User: The target is a PDZ domain-containing protein from a Chloroflexota bacterium.

Target sequence: MVGVEGMGYAISINFANSIIEQLITKGYVVRPWLGVALHSVNQWLALRYDLATDKGAFITNVASDSPADEAGLAPGDVIVGINDTEISTAEDLIQAIHSSQIDQVVKITFWRSDNKNITYATLAESPPP

Starting nanobody binder, numbered sequentially: QVQLAESGGGLVQAGGSLRLSCAASGRDFTFLKMGWFRQAPGKERDFVAGISRSGRRTYYADSVKGRFTITRDNYKNTLYLQMDSLKPEDTAVYYCKGLLRDLPTGEEYNVWGQGTLVTVSS

Predicted complex (target, then binder):
């Protein structure tokens, strides 16, 4: 959970009210979505899969026709950056995506094997549960 | 089958050094990715250091970076952990671990040693 200094309580109250309204009207909350299943990289995982980094968000699965799929992300990639934000854990990435906007184009920096790559993904609405 | 045997543990003063060894027998050591883990009393085993088959990639827990060095000698079938600037917090049973992947089936086997005790006195 990320605290927002100086504005956190007002933003949190308005955010909670928005969530409640969506649950009443739609039955679920709509969020920005990339379409990846993730595991945080640790040193043993990095050794196990010969990863070039010992930190980041390891992609375990990519949902078909998701923003990640269209961006060419694949299982085995390790996301280490989104826009100007460094990504050290799966939770870092999830938080960054949820702080973004639906339809926002984000720059994804990731490792595939020994190559550091960049792609762009247009975030979508989260699908219904 | 792979068998792993640790040695080199003991009692050492804070600030001192120890070198742990892990001898492998039974199968070709060069097929193993290797690591060191440690377990303090009442705690779970924690990752300490890891090393690829060739020795070209090494990984360290943040708590030991700059103080511990993992190496391997593929001709002697031995894994090493050089531990410098030891602290009382390093007190634990140290285990070597091998990861063997069965290429025909894709199954992975974790092989553990029996452990060697390191005690760092203040």

Advisor: The structures and binding effects here are computed, and only experiments could confirm them.

User: Would tyrosine in place of the binder's Arg57, with phenylalanine in place of Tyr59, change binding?

Advisor: Yes, predicted binding is much weaker. These CDR2 residues originally hydrogen-bond to the target's backbone, and Arg57 forms a salt bridge with its Asp114. Losing the charge and the hydroxyl may both matter, but no reliable pose emerges.

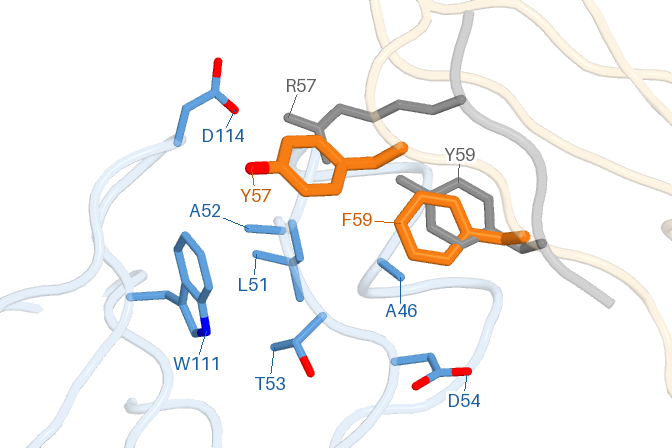
Tyr57 and Phe59 near the target's Ala46, Leu51 and Asp114, with old side chains gray, new ones orange and target residues blue. Only one of the repeated predictions is pictured each time, with dashes for its possible hydrogen bonds; the text follows the consensus of the predictions, so the two can differ.

User: Would you expect alanine in place of the binder's Lys33 to destabilise the complex?

Advisor: Yes, it is likely destabilised. Lys33, in CDR1, pairs with the target's Asp50, rests on Leu47 and hydrogen-bonds to the backbone of Leu47 and Arg48. Alanine is presumably too short to substitute, though its pose is uncertain.

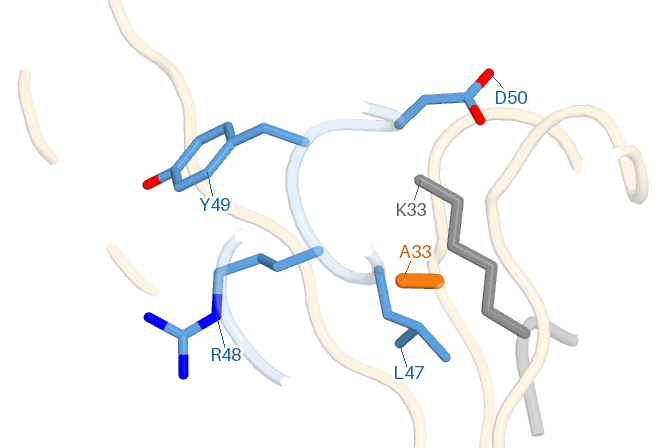
Alanine replacing Lys33 near the target's Leu47, Arg48 and Asp50.

User: Suppose threonine in place of Gly35 and lysine in place of Arg57 were present. Would this become a poorer binder?

Advisor: Yes, a far poorer one is predicted, with no dependable pose. Gly35 only grazes the target's Trp44, and lysine keeps Arg57's charge but has fewer hydrogen-bond donors. Either replacement could be responsible.

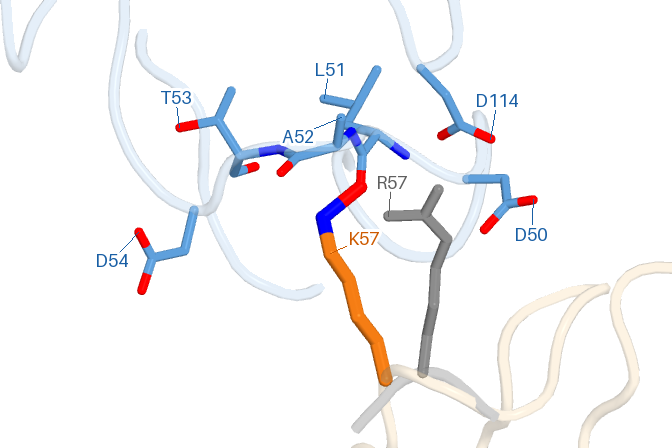
Lysine replacing Arg57 near the target's Leu51 and Asp114.

User: Would isoleucine in place of the binder's Tyr59 make any difference?

Advisor: Yes, modelled binding is weaker. Tyr59 lies against the target's Gln43, Ala46 and Leu47 and hydrogen-bonds to the backbone of Ala46 and Leu51. Isoleucine's side chain cannot make those bonds, which may matter in this design, though its placement is unresolved.

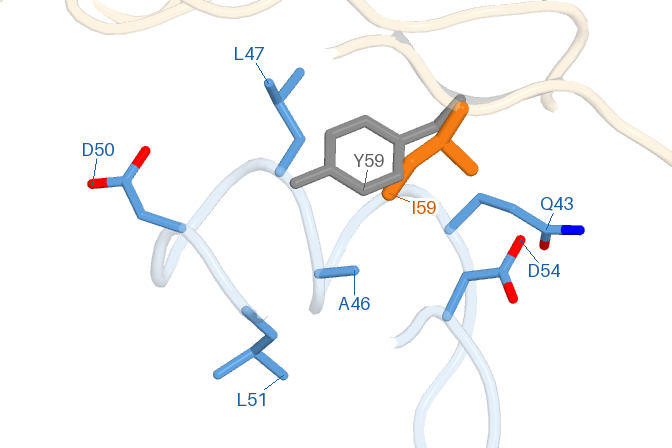
Isoleucine replacing Tyr59, overlaid on the earlier pose near the target's Gln43, Ala46 and Leu47.

User: Would you expect tyrosine in place of the binder's Lys33 to destabilise the complex?

Advisor: No, it is likely stabilised, and this candidate becomes the running best. Tyr33 keeps the contact with the target's Leu47 but gives up lysine's polar bonds. The binder shifts: its Ser52 now meets the target's Leu47 and hydrogen-bonds to Asp50, while Arg57's salt bridge and some framework packing disappear. A ring against leucine, plus the new seating, apparently outweighs those losses.

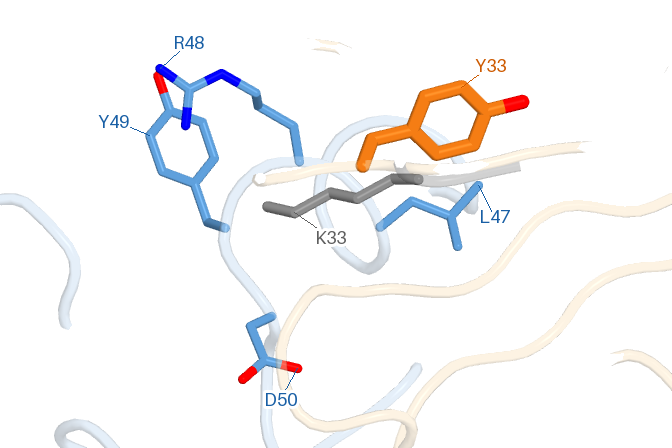
Tyrosine replacing Lys33 near the target's Leu47, Arg48 and Asp50.

User: Suppose tyrosines stood in place of Arg53 and Arg56. Would the binder be poorer?

Advisor: Yes, much poorer by prediction, and it cannot be placed reliably. Both CDR2 arginines touch the target's Asp50, and Arg56 forms salt bridges with Asp50 and Asp114. Neutral rings probably suit this acidic patch badly.

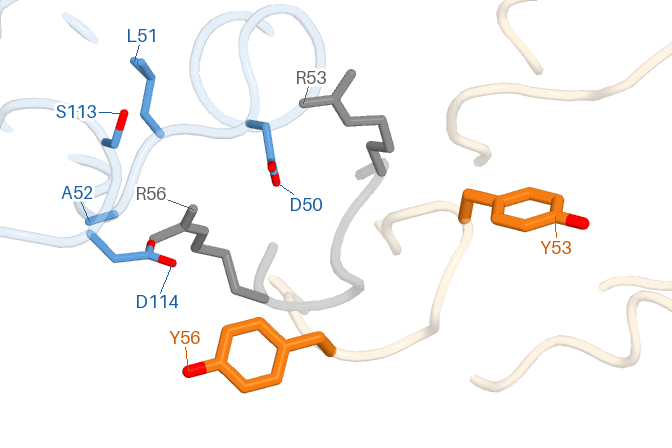
Tyr53 and Tyr56 near the target's Asp50 and Asp114.

User: Would serine in place of the binder's Arg53, with isoleucine in place of Tyr59, change binding?

Advisor: Yes, predicted binding is much stronger, making this the running best. Ser53 hydrogen-bonds to the target's Asp50, which arginine merely leaned on. Ile59 keeps tyrosine's contacts with the target's Gln43 and Leu47 and adds Trp44, while the binder's Arg57 gains a backbone bond to the target's Thr53. Isoleucine alone hurt the starting design, so its value may depend on the shifted pose or on Ser53.

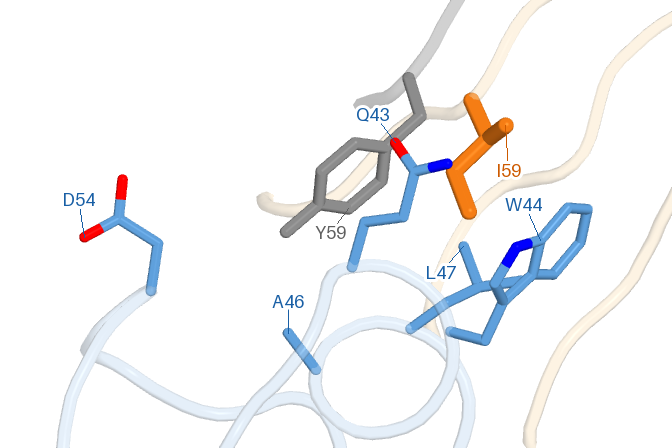
Isoleucine replacing Tyr59 near the target's Gln43, Trp44 and Leu47.

User: Would you expect phenylalanine in place of the binder's Leu32, with asparagine in place of Arg56, to destabilise the complex?

Advisor: Yes, it is likely greatly destabilised. Leu32 only brushes the target's Arg48, and Phe32 makes no lasting contact. Asn56 scarcely reaches the target's Asp50 and loses both salt bridges, the more plausible cause.

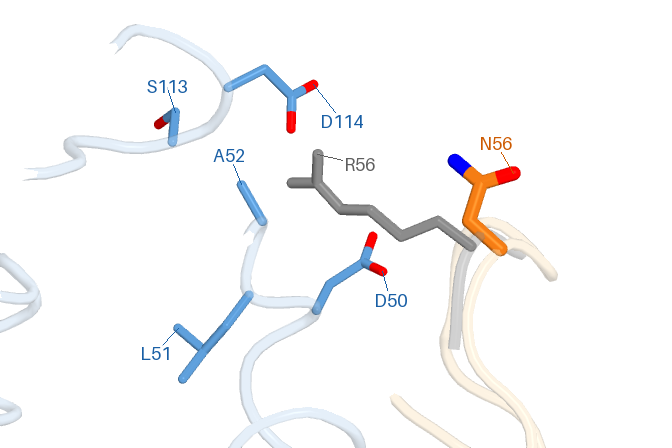
Asparagine replacing Arg56 near the target's Asp50 and Asp114.

User: Suppose isoleucine in place of Tyr33 and tyrosine in place of Ile59 were present. Would the binder be poorer?

Advisor: Yes, the prediction is far poorer. Ile33 adds contact with the target's Trp44, while Tyr59 leaves it and bonds to the Leu51 backbone. The pose moves, and the binder's Ser52 loses the target's Leu47 and Asp50, suggesting a less favourable seating.

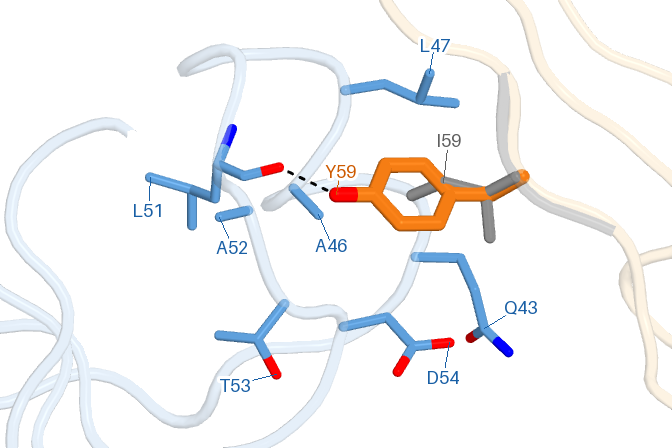
Tyrosine replacing Ile59 near the target's Gln43, Leu47 and Leu51, with the old binder overlaid on the new pose.

User: Would tyrosine in place of the binder's Arg56, with leucine in place of Arg57, alter binding?

Advisor: Yes, computed binding is much weaker, with no trustworthy pose. Arg56's salt bridges cannot survive, and leucine's side chain cannot hydrogen-bond to the target's backbone from Leu51 to Thr53, where Arg57 attaches. Both losses could contribute.

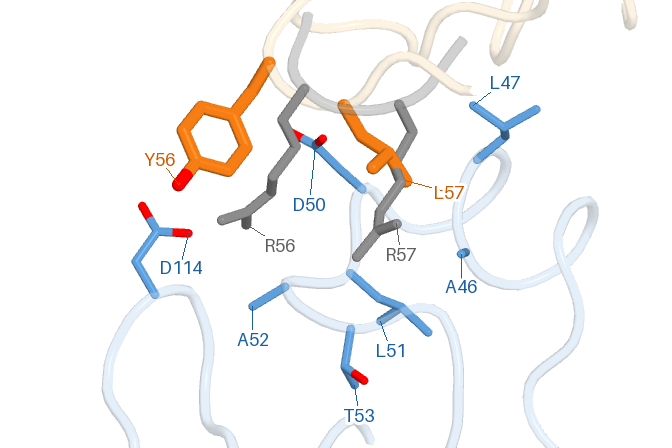
Tyr56 and Leu57 near the target's Asp50, Leu51, Thr53 and Asp114.

User: Would you expect arginine in place of the binder's Leu32, with tyrosine in place of Arg57, to destabilise the complex?

Advisor: No, stability likely stays about the same, so the running best stands. Arg32 finds no stable contact. Tyr57 lies against the target's Ala46, Leu47, Asp50 and Leu51, keeping only the Leu51 backbone bond. The target's Arg48 gains a hydrogen bond from the binder's Tyr33 but loses its Leu99 and Glu108, so the changes may cancel.

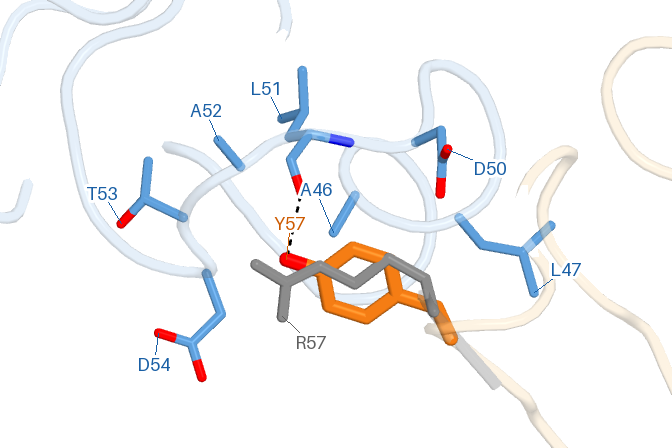
Tyrosine replacing Arg57 near the target's Ala46, Leu47, Asp50 and Leu51.

User: Suppose phenylalanine in place of Arg56 and valine in place of Glu108 were present. Would the binder be poorer?

Advisor: Yes, it is predicted to be far poorer, and its pose is unclear. Both replacements remove charges that presumably help anchor it: Arg56 pairs with the target's Asp50 and Asp114, and CDR3's Glu108 with the target's Arg48.

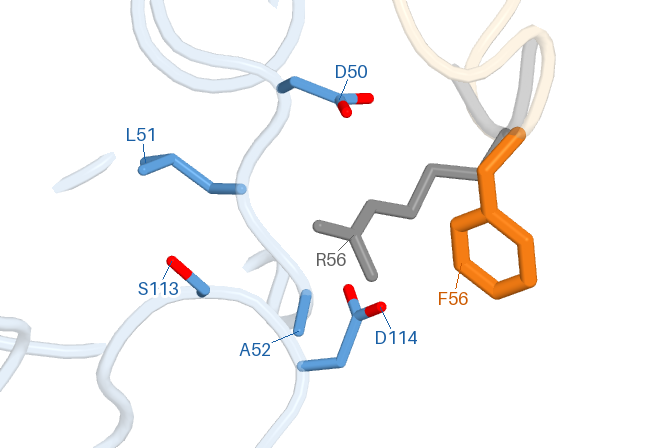
Phenylalanine replacing Arg56, overlaid on the earlier pose near the target's Asp50 and Asp114.

User: Would alanine in place of the binder's Ser52, with valine in place of Leu99, change binding?

Advisor: Yes, predicted binding is weaker. The binder's Ala52 still touches the target's Leu47 and Asp50 but lacks serine's hydrogen bond to Asp50. The shorter Val99 hardly reaches the target's Arg48, where leucine rested. The binder's Arg57 gains a salt bridge to the target's Asp54 but loses other contacts, apparently too little compensation.

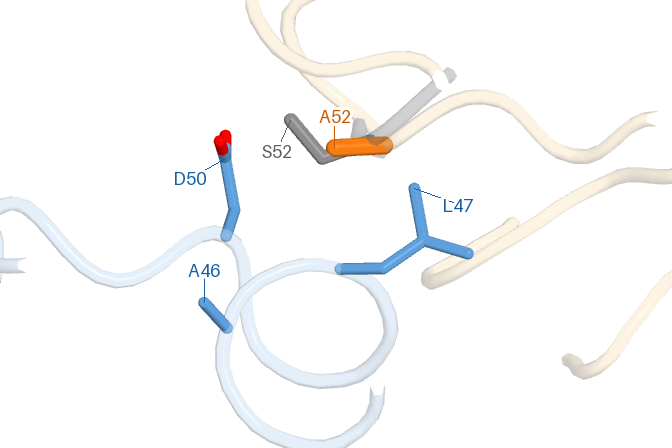
Alanine replacing the binder's Ser52 near the target's Leu47 and Asp50.

User: Would you expect alanine in place of the binder's Gly50, with tyrosine in place of Arg57, to destabilise the complex?

Advisor: No, it is likely stabilised, and this candidate becomes the running best. Ala50's methyl settles against the target's Leu47, which glycine only skimmed. Tyr57 trades arginine's packing on the target's Thr53 and Asp54 for Asp50 and Leu51, keeping backbone bonds to Leu51 and Thr53. Closer cover of Leu47 may help, but neither replacement is tested alone.

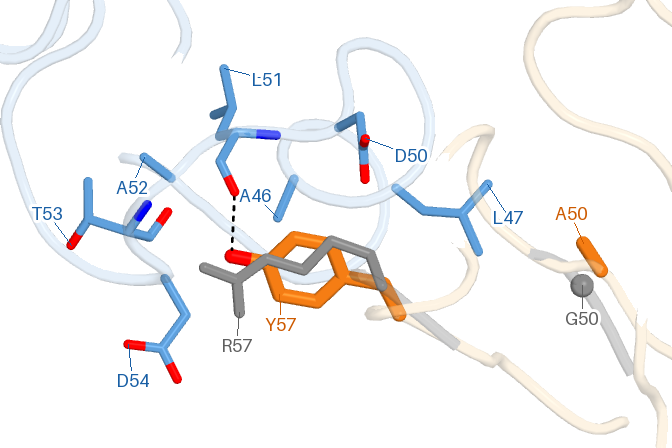
The binder's Ala50 and Tyr57 near the target's Leu47, Leu51 and Thr53.

User: Suppose proline in place of Tyr33 and tyrosine in place of Ile59 were present. Would the binder be poorer?

Advisor: Yes, much poorer in the predictions. Pro33 keeps the target's Leu47 but loses Arg48, and Tyr59 gains a backbone bond to Gln43 but loses Trp44. The binder's Phe47 also leaves that tryptophan and Arg56 loosens on the target's Asp50, so the damage seems widespread.

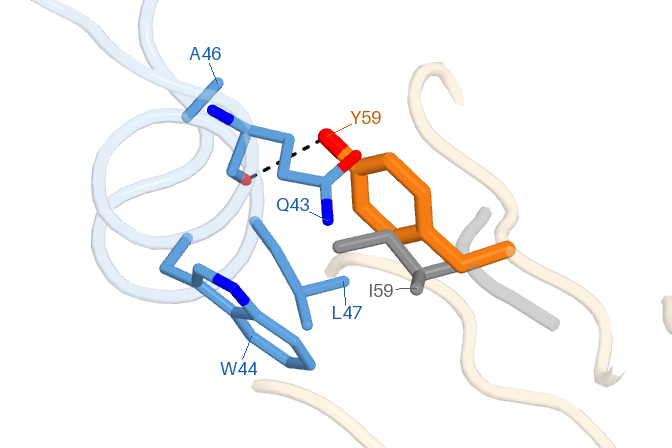
Tyrosine replacing Ile59 near the target's Gln43, Trp44 and Leu47.

User: Would arginine in place of the binder's Tyr33, with glycine in place of Ser54, alter binding?

Advisor: Yes, modelled binding is much weaker. Arg33 still touches the target's Leu47 but sits near its Arg48, where like charges probably repel. Gly54 keeps the backbone bond to the target's Asp50 but lacks serine's hydroxyl bond, and the binder's Ser53 loses its bond there too.

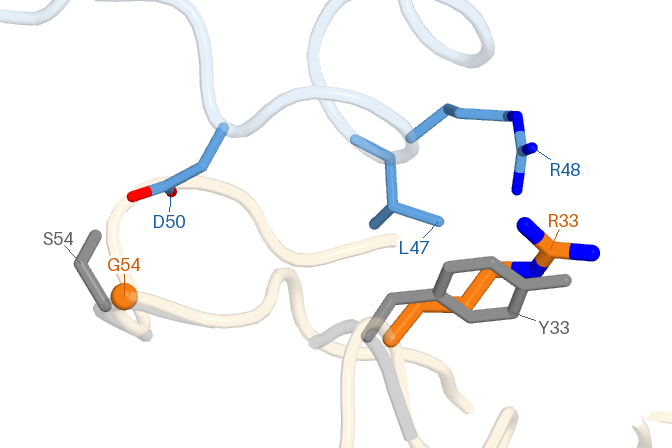
Arg33 and Gly54 near the target's Leu47, Arg48 and Asp50.

User: Would you expect glycine in place of the binder's Tyr33, with valine in place of Ile59, to destabilise the complex?

Advisor: Yes, it is likely strongly destabilised. Val59 retains isoleucine's contacts with the target's Gln43, Trp44 and Leu47, whereas Gly33 loses hold of Leu47 and Arg48. The missing ring is the likelier cause.

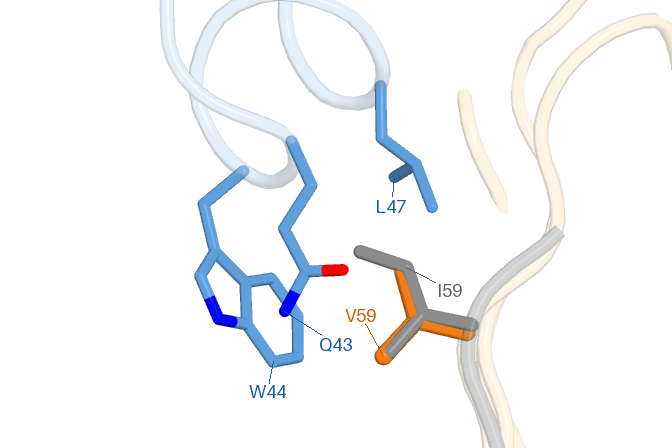
Valine replacing Ile59 near the target's Gln43, Trp44 and Leu47.

User: Which design is best overall?

Advisor: The one carrying Tyr33, Ala50, Ser53, Tyr57 and Ile59. It has a confidently modelled interface and is predicted to bind far better than the starting design.

Its sequence: QVQLAESGGGLVQAGGSLRLSCAASGRDFTFLYMGWFRQAPGKERDFVAAISSSGRYTIYADSVKGRFTITRDNYKNTLYLQMDSLKPEDTAVYYCKGLLRDLPTGEEYNVWGQGTLVTVSS

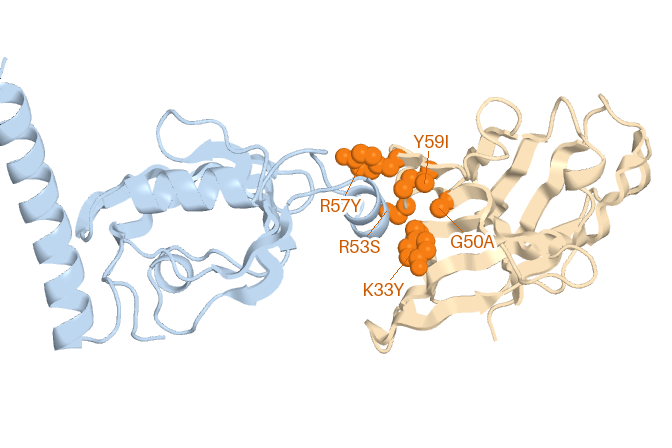
The final complex, with the target pale blue, the binder pale orange and side chains differing from the start as orange spheres.

User: What does this target want from a binder?

Advisor: The predictions favour covering the target's helix around Trp44 and Leu47 with nonpolar surface: the binder's aromatic Tyr33 and Phe47, small Ala50 and branched Ile59. On the target's adjoining loop they favour hydrogen-bond donors and positive charge. The binder's serines at 52, 53 and 54 bond to the target's Asp50, its Arg56 bridges Asp50 and Asp114, and its Tyr57 both packs and bonds to the loop's backbone.

They disfavour removing the ring at binder position 33, neutralising Arg56, stripping the serine hydroxyls or placing positive charge beside the target's Arg48. Most of this evidence comes from paired replacements, and context matters, since Ile59 and Tyr57 each appear in both better and worse candidates.